# A nanobody against an HK97 gp10 family phage protein

The surface covered by this nanobody combined largely nonpolar helical faces with a short strand and neighboring loops. It belonged to a phage protein of the HK97 gp10 family from Lachnospiraceae.

Target sequence: MAQFSVEGLDNLMKDLSDLEFDRIAPMMLEEAVPILEKNVKRREALHRVSGDMQSSIKPTTARRGRDGYSISVRPTGNDRKGVSNMEKMVYLENGTSKQAATPVISPAVRESEEDVCRKMQEVFDREVDL

Starting nanobody: QVQLQESGGGLVQAGGSLRLSCAASRSLSPAYSANWYRQPPGMQRELVATIGILGVTEYADSVKGRFTISRDRARNTVYLQMNSLKPEDTGVYYCNAKEFRFETGRSYEYWGQGTQVTVSS

In silico complex, binder last:
């Protein structure tokens, strides 16, 4: 699972900044996640697996957690043979007793970090008229 | 590390005005909120004014209509304009900021060292 998170100002019940952050944070993540999705799909395609895996790679919506918001990109569902696409991605990422690891998720996250952060700041600047 | 430095305090007669400044040692992310607190002699530190990430302000009842918090993002500075000062406004004024850093995805809190405000009768 490829994931980006933002952490809010957690103990500020009287501070109006938390309410505005709760509006903007999911927007920043949801507008930035296509960068991560594209990079996960691109790196998965290098392994020449079936289109079932490729088409199964999807983002979540932004989700509020205890400490802020997060968004993820991961394989979904099963292939035509009933095999979990997530399990197949785990095998690529970590390897098996018969197959060396060929990571997809961790390199995609590292490659995406700068562009995701830049995009999140662009969304923020737009929303506060900077 | 961000350091906040207050300035503009001093001695002023009741009815007078002061403008406090709080300068950050580096550019802050545009996603920050700021607060002014004060600590009167022998009392607890109390919140005076808040400016949120999007510029919404709030004030303690004791200062409403007399104090105005503002910010200049380009100068990395937060201000507190204090008008119609009363002896009860005497205390050490502290700047506080909470910054969301896009580079880390985390929020951080900073405090200044304080500046003395003394309002004489």
């Amino acid at each position: 699972m490829a994931q980006f998170s933002v952490e809010g100002l957690d103990n500020l019940m009287k501070d109006l900044s938390d309410l505005e952050f709760d509006r903007i944070a999911p927007m920043m993540l949801e507008e930035a996640v296509p960068i991560l999705e594209k990079n996960v799909k691109r790196r998965e395609a290098l392994h020449r697996v079936s289109g079932d895996m490729q088409s199964s790679i999807k983002p979540t919506t932004a989700r509020r957690g205890r400490d802020g918001y997060s968004i993820s990109v991961r394989p979904t569902g099963n292939d035509r043979k009933g095999v979990s696409n997530m399990e197949k991605m785990v095998y690529l990422e970590n390897g098996t007793s018969k197959q060396a690891a060929t990571p997809v998720i961790s390199p995609a996250v590292r490659e995406s970090e700068e562009d995701v952060c830049r995009k999140m700041q662009e969304v923020f600047d737009r929303e506060v008229d900077l | 590390q961000v350091q906040l430095q207050e300035s503009g305090g001093g001695l002023v007669q009741a009815g007078g005005s002061l403008r406090l400044s709080c300068a950050a040692s580096r550019s802050l992310s545009p996603a920050y909120s700021a607060n002014w607190y004060r600590q009167p002699p022998g009392m607890q530190r109390e919140l005076v004014a808040t400016i949120g990430i999007l510029g919404v302000t709030e004030y303690a009842d004791s200062v409403k209509g007399r104090f105005t918090i503002s910010r200049d993002r380009a100068r990395n500075t937060v201000y507190l304009q204090m008008n119609s000062l009363k002896p009860e406004d005497t205390g050490v004024y502290y700047c506080n900021a909470k910054e969301f850093r896009f580079e880390t995805g985390r929020s951080y809190e900073y405090w200044g060292q304080g500046t003395q405000v003394t309002v004489s009768s």

All structures and effects on binding came from computational prediction rather than measurement. Residues were numbered sequentially along each chain, not by an antibody convention.

## 1. Ala31Leu

Variant Ala31Leu was predicted to be a poorer binder than the starting design. In CDR1, Ala31 had rested against the target's helical Phe124. The variant had no reliable bound arrangement, perhaps because leucine needed more room than that ring allowed.

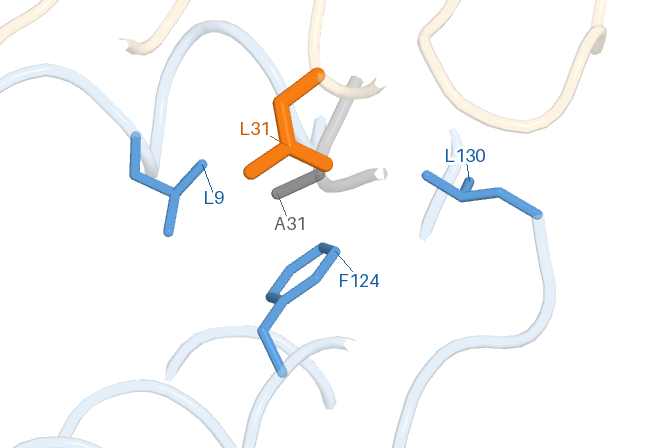
Ala31Leu near target Leu9, Phe124 and Leu130, with the old side chain gray, the new one orange and target residues blue. In every panel, a dashed line is a polar contact in that particular model; some don't hold up in repeat predictions, and the text doesn't count them.

## 2. Phe102Trp

After Phe102Trp, the nanobody was expected to bind far more loosely. Phe102 of CDR3 had nestled among target Met28, Met120, Gln121 and Phe124, all in helices. No convincing complex emerged with tryptophan, suggesting that this mostly nonpolar site suited a phenyl ring better than the larger indole.

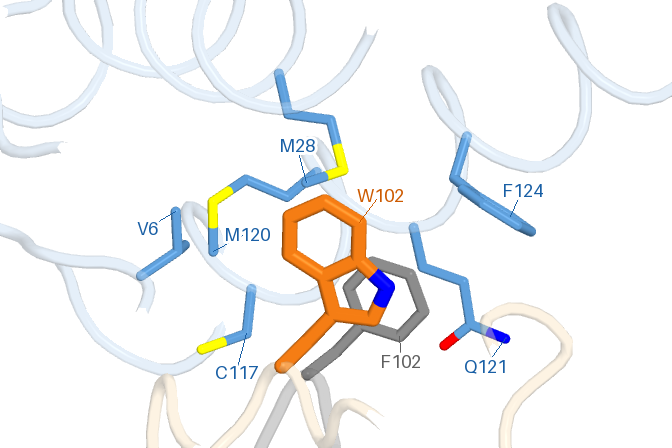
Phe102Trp, overlaid on the earlier pose, with target Met28, Met120, Gln121 and Phe124.

## 3. Phe100Ala/Gly105Ala

Under Phe100Ala/Gly105Ala, predicted affinity fell sharply. In CDR3, Phe100 had lain against target Val6 and Phe21, while Gly105 had hydrogen-bonded, backbone to backbone, with Glu7 of the target strand. The variant's placement was uncertain. Either lost nonpolar surface or reduced backbone freedom could have been responsible.

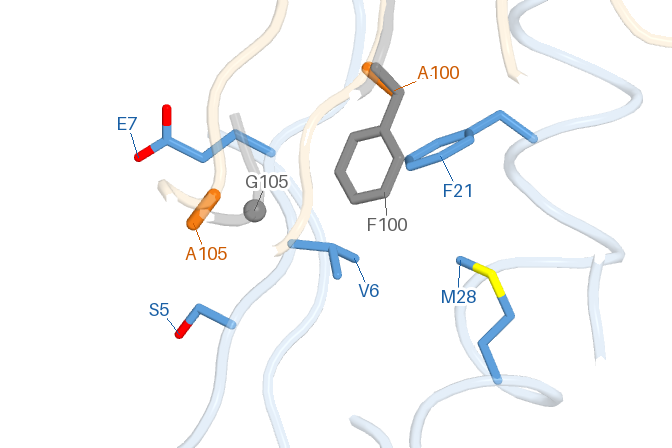
Phe100Ala/Gly105Ala, overlaid on the earlier pose, with target Val6, Glu7 and Phe21.

## 4. Thr50Trp/Phe102Leu/Ser107Arg

Variant Thr50Trp/Phe102Leu/Ser107Arg was modelled as a severely compromised binder. Thr50 of CDR2 had made no consistent contact, Phe102 had occupied the helical site, and Ser107 of CDR3 had hydrogen-bonded to the backbone of target Glu7. Without a dependable complex, the lost ring could not be weighed against the bulk added elsewhere.

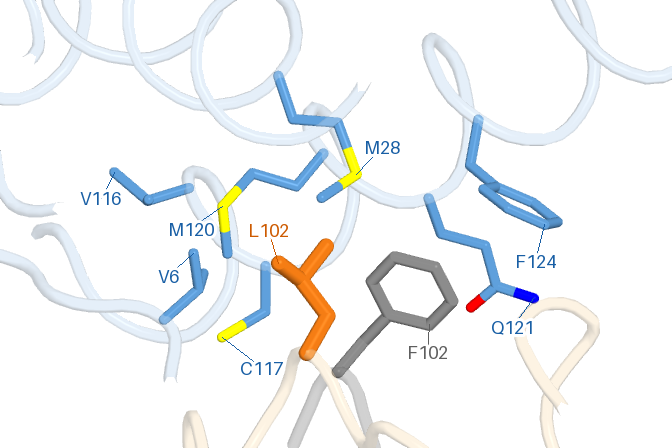
Phe102Leu, overlaid on the earlier pose, with target Met28, Met120 and Phe124.

## 5. Val56Met/Phe100Tyr/Phe102Trp

After Val56Met/Phe100Tyr/Phe102Trp, much looser binding was predicted. Val56 of CDR2 had touched target Leu16, and both phenylalanines had met mostly nonpolar partners. Their replacements could not be placed reliably. Phe102Trp had been damaging alone, so this round revealed little about the other two swaps.

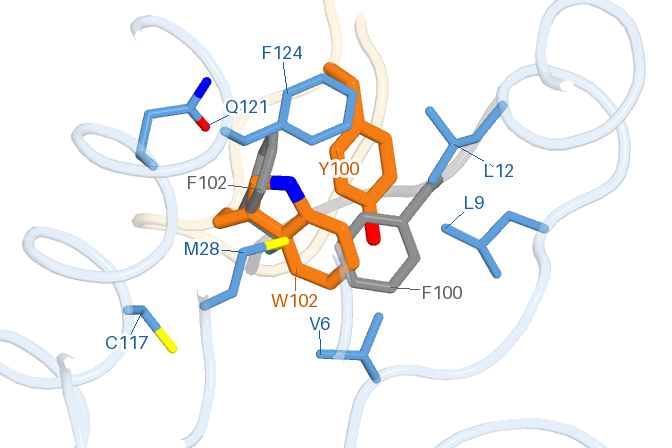
Phe102Trp and Phe100Tyr with target Val6, Leu9, Met28 and Phe124.

## 6. Ile53Met

Under Ile53Met, computed affinity moved upward, and the variant replaced the start as the best design so far. Ile53 of CDR2 had contacted target Phe21. Methionine instead met target Met13 and Phe124, and the backbones of binder Met53 and Gly55 hydrogen-bonded to target Asp15. The longer, flexible side chain probably fitted better between the helical residues. This apparently outweighed the loss of packing by binder Pro30 and Leu54 against target Phe124 and Val128, respectively.

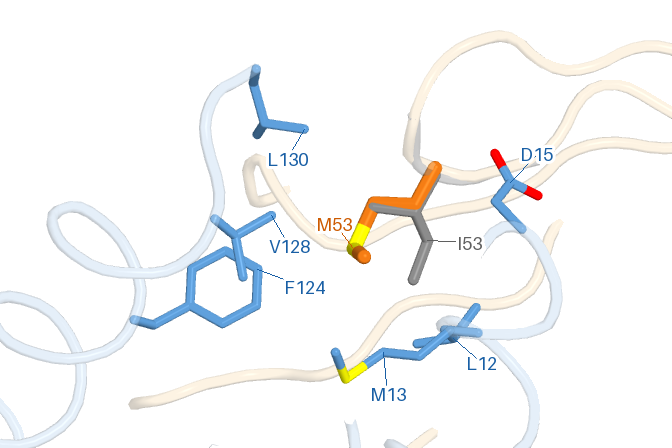
Ile53Met with target Met13, Asp15 and Phe124, the old binder overlaid on the new pose.

## 7. Pro30Leu/Gly55Glu

Variant Pro30Leu/Gly55Glu was predicted to bind far more weakly than the Ile53Met design. Pro30 of CDR1 had grazed target Gln121, Phe124, Asp125 and Leu130, and the Gly55 backbone had bonded to target Asp15. No clear binding mode remained. Proline and glycine both shape loops, so either swap may have disturbed the backbone.

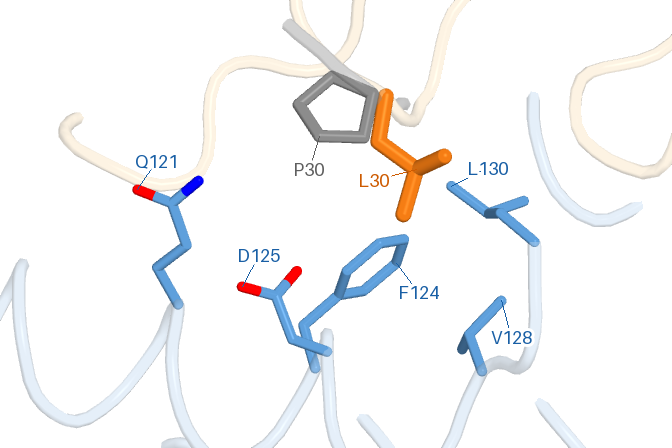
Pro30Leu, overlaid on the earlier pose, with target Gln121, Phe124, Asp125 and Leu130.

## 8. Glu58Asn/Ser107Thr

After Glu58Asn/Ser107Thr, the nanobody was expected to bind more tightly, and both swaps were carried forward with Ile53Met. Position 58 in CDR2 had no lasting contact before or after. Thr107 kept serine's hydrogen bonds to the backbone of target Glu7 and Gly8 and its packing against Gly8. It added a bond to the backbone of target Leu9 and contact with target Leu12. Threonine's methyl group plausibly supplied packing while its hydroxyl preserved the polar bonds, although neither swap was tested alone.

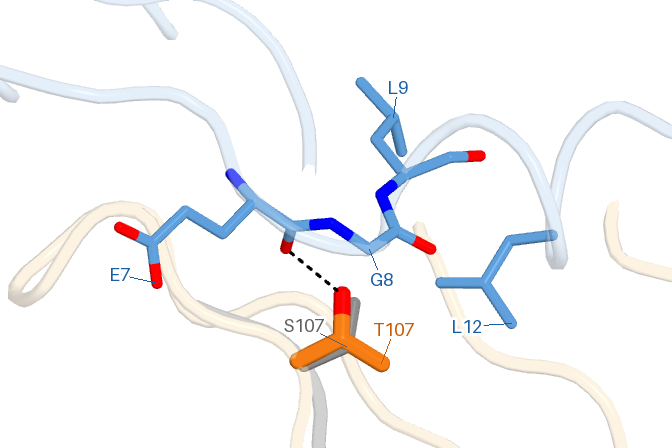
Ser107Thr with target Glu7, Gly8, Leu9 and Leu12.

## 9. Gly52Ile/Phe102Ile

Under Gly52Ile/Phe102Ile, predicted affinity dropped far below that of the best design so far. Gly52 of CDR2 had skimmed target Asp15, and Phe102 had still held its helical site. The variant gave no trustworthy complex. Isoleucine may have crowded the first position or substituted poorly for a flat ring at the second.

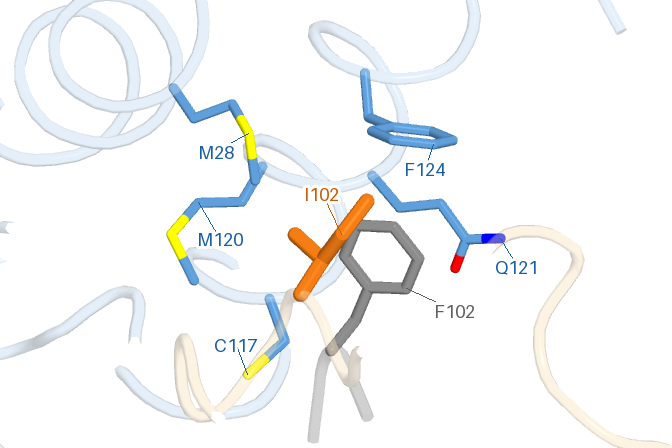
Phe102Ile, overlaid on the earlier pose, with target Met28, Met120 and Phe124.

## 10. Ser33Pro/Phe102Tyr

Variant Ser33Pro/Phe102Tyr was computed to be a much poorer binder. Ser33 of CDR1 had brushed target Leu12, while Phe102 had sat against the target helices. The new contacts were unresolved. Proline could have strained CDR1, or tyrosine could have pushed a hydroxyl into nonpolar surroundings.

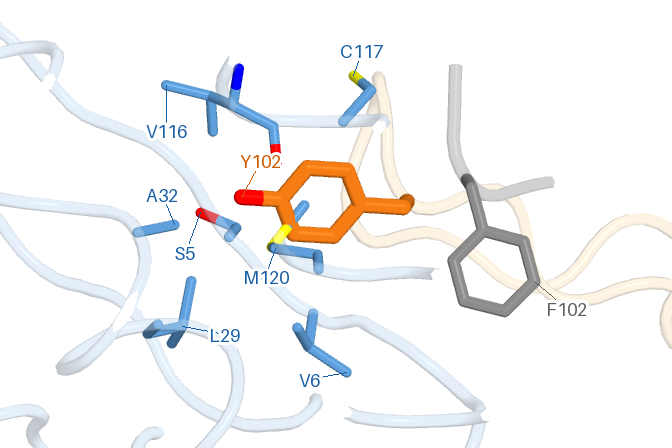
Phe102Tyr, overlaid on the earlier pose, with target Val6, Val116, Cys117 and Met120.

## 11. Phe100Gly/Phe102Tyr

After Phe100Gly/Phe102Tyr, modelled binding was far looser. In the best design so far, Phe100 lay against target Val6, Leu9 and Met28, sharing Met28 with binder Phe102. Removing one ring and making the other more polar probably disrupted this cluster, and no well-defined complex was obtained.

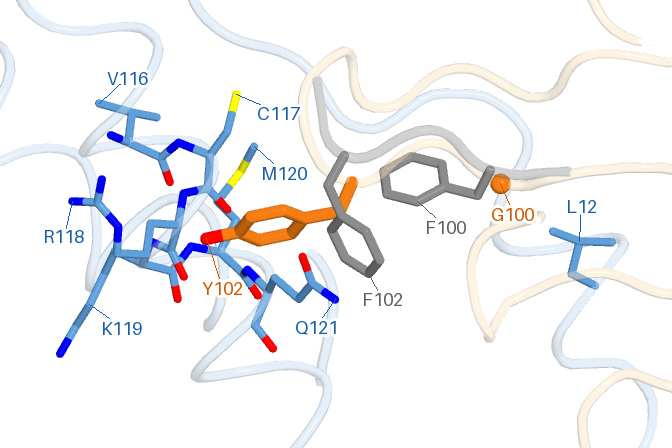
Phe100Gly/Phe102Tyr, overlaid on the earlier pose, with target Leu12, Cys117, Met120 and Gln121.

## 12. Gly55Tyr

Under Gly55Tyr, predicted affinity fell steeply. Gly55 by then made only glancing contact with target Asp15, and the variant could not be positioned with confidence. So slight a contact did not explain the loss. CDR2 may have needed a backbone conformation that glycine adopts most easily.

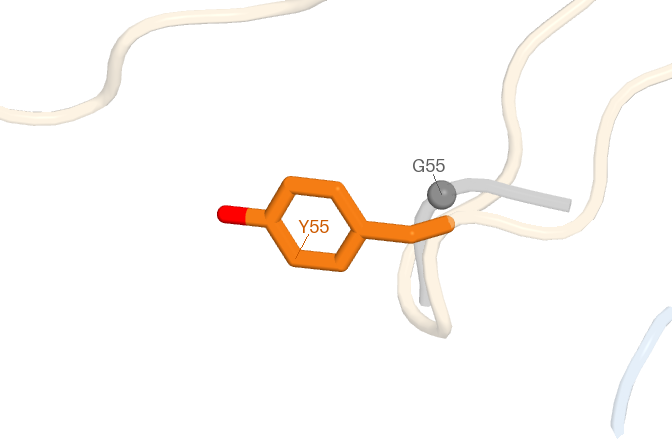
Gly55Tyr, with no target residue near enough to be drawn.

## 13. Pro30Lys/Gly52His/Phe100Arg

Variant Pro30Lys/Gly52His/Phe100Arg was predicted to be a greatly weakened binder. Pro30 and Gly52 had made marginal contacts, whereas Phe100 had engaged target Val6, Leu9 and Met28. A charge in that nonpolar patch was a plausible cause, but the combined swaps and an uncertain bound structure prevented attribution.

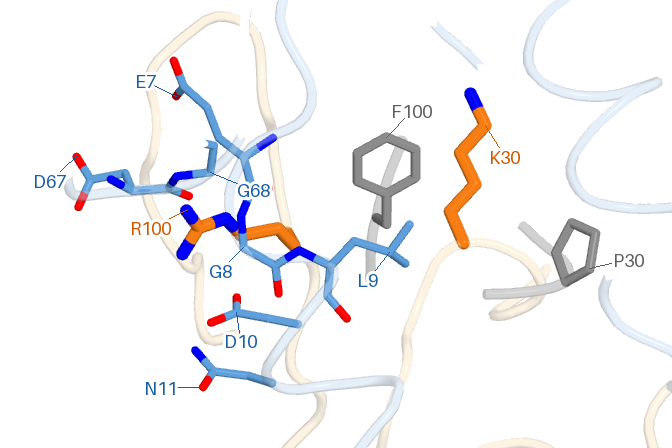
Phe100Arg and Pro30Lys, overlaid on the earlier pose, with target Glu7, Leu9, Asp10 and Asp67.

## 14. Ser33Asn/Leu54Ile/Glu103Ile

After Ser33Asn/Leu54Ile/Glu103Ile, tighter binding was predicted, and all three swaps were kept. Asn33 pressed against target Leu12, which serine had scarcely reached. Ile54 retained leucine's backbone hydrogen bond to target Asp15 and its packing against target Asp15, Leu16 and Leu130. In CDR3, Glu103 had only grazed target Cys117, whereas isoleucine settled against both Cys117 and Glu113 of that helix. Binder Arg106 lost its packing against target Glu7. Added packing and removal of a negative charge near target Glu113 may both have helped, but no swap was isolated.

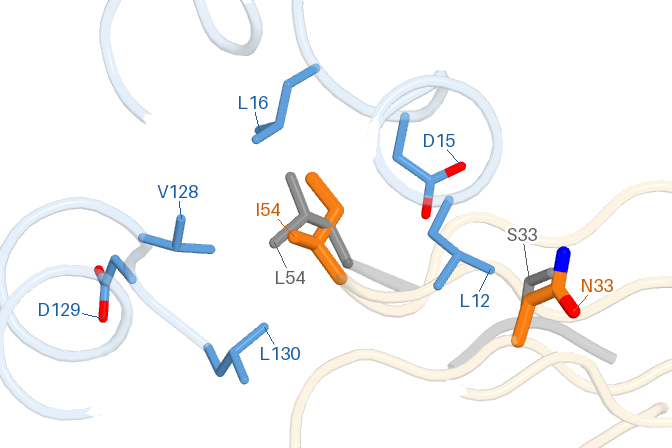
Leu54Ile and Ser33Asn with target Leu12, Asp15, Leu16 and Leu130.

## 15. Met53Val/Thr104Glu

Under Met53Val/Thr104Glu, computed affinity moved far downward. Val53 still touched target Leu12 and Phe124 but no longer reached Met13, and binder Ile54 lost contact with target Leu130. In CDR3, Thr104 had brushed target Ser5, while glutamate found no steady partner. Backbone hydrogen bonds from binder Val53 and Gly55 to target Asp15 appeared but did not compensate. Valine's shorter reach was a reasonable explanation, though Thr104Glu may have contributed.

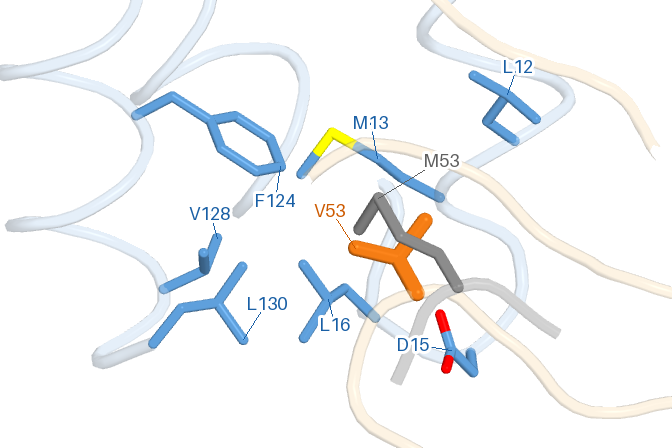
Met53Val with target Leu12, Met13, Asp15 and Phe124.

## What the target asked of a binder

The best design overall came from round 14 and carried Ser33Asn/Ile53Met/Leu54Ile/Glu58Asn/Glu103Ile/Ser107Thr. It was predicted to bind far better than the start, through a confidently modelled interface.

Final nanobody: QVQLQESGGGLVQAGGSLRLSCAASRSLSPAYNANWYRQPPGMQRELVATIGMIGVTNYADSVKGRFTISRDRARNTVYLQMNSLKPEDTGVYYCNAKEFRFITGRTYEYWGQGTQVTVSS

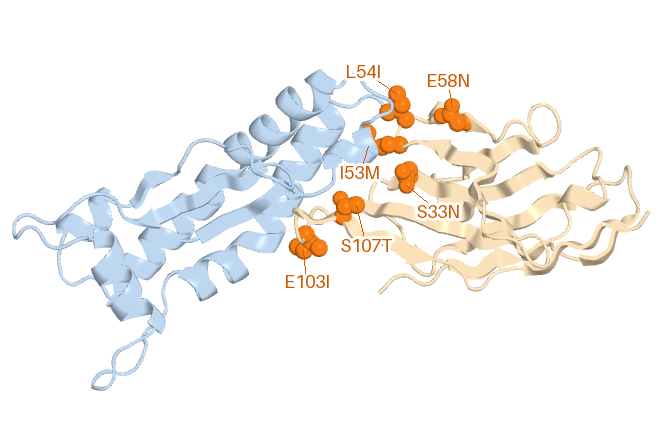
The final complex, with the target pale blue, the binder pale orange and side chains that differ from the start as orange spheres.

The predictions favored a nonpolar core built on binder Phe100, against target Val6, Leu9 and Met28, and binder Phe102, against target Met28, Met120, Gln121 and Phe124. They also favored a long, flexible methionine at binder position 53, reaching target Leu12, Met13 and Phe124. Binder Asn33, Ile54 and Ile103 packed around this core and were supported as a group.

Along the target strand, the preferred design used polar chemistry. Binder Gly105 and Thr107 paired with the backbone of target Glu7, and binder Arg106 formed a salt bridge with its side chain.

The predictions argued against bulk at binder Ala31, replacement of Gly55 and enlargement of Phe102. Every other replacement of Phe102 also fared badly, as did Met53Val and all changes to Pro30, Gly52, Phe100 or Gly105, although these were tested only alongside other swaps.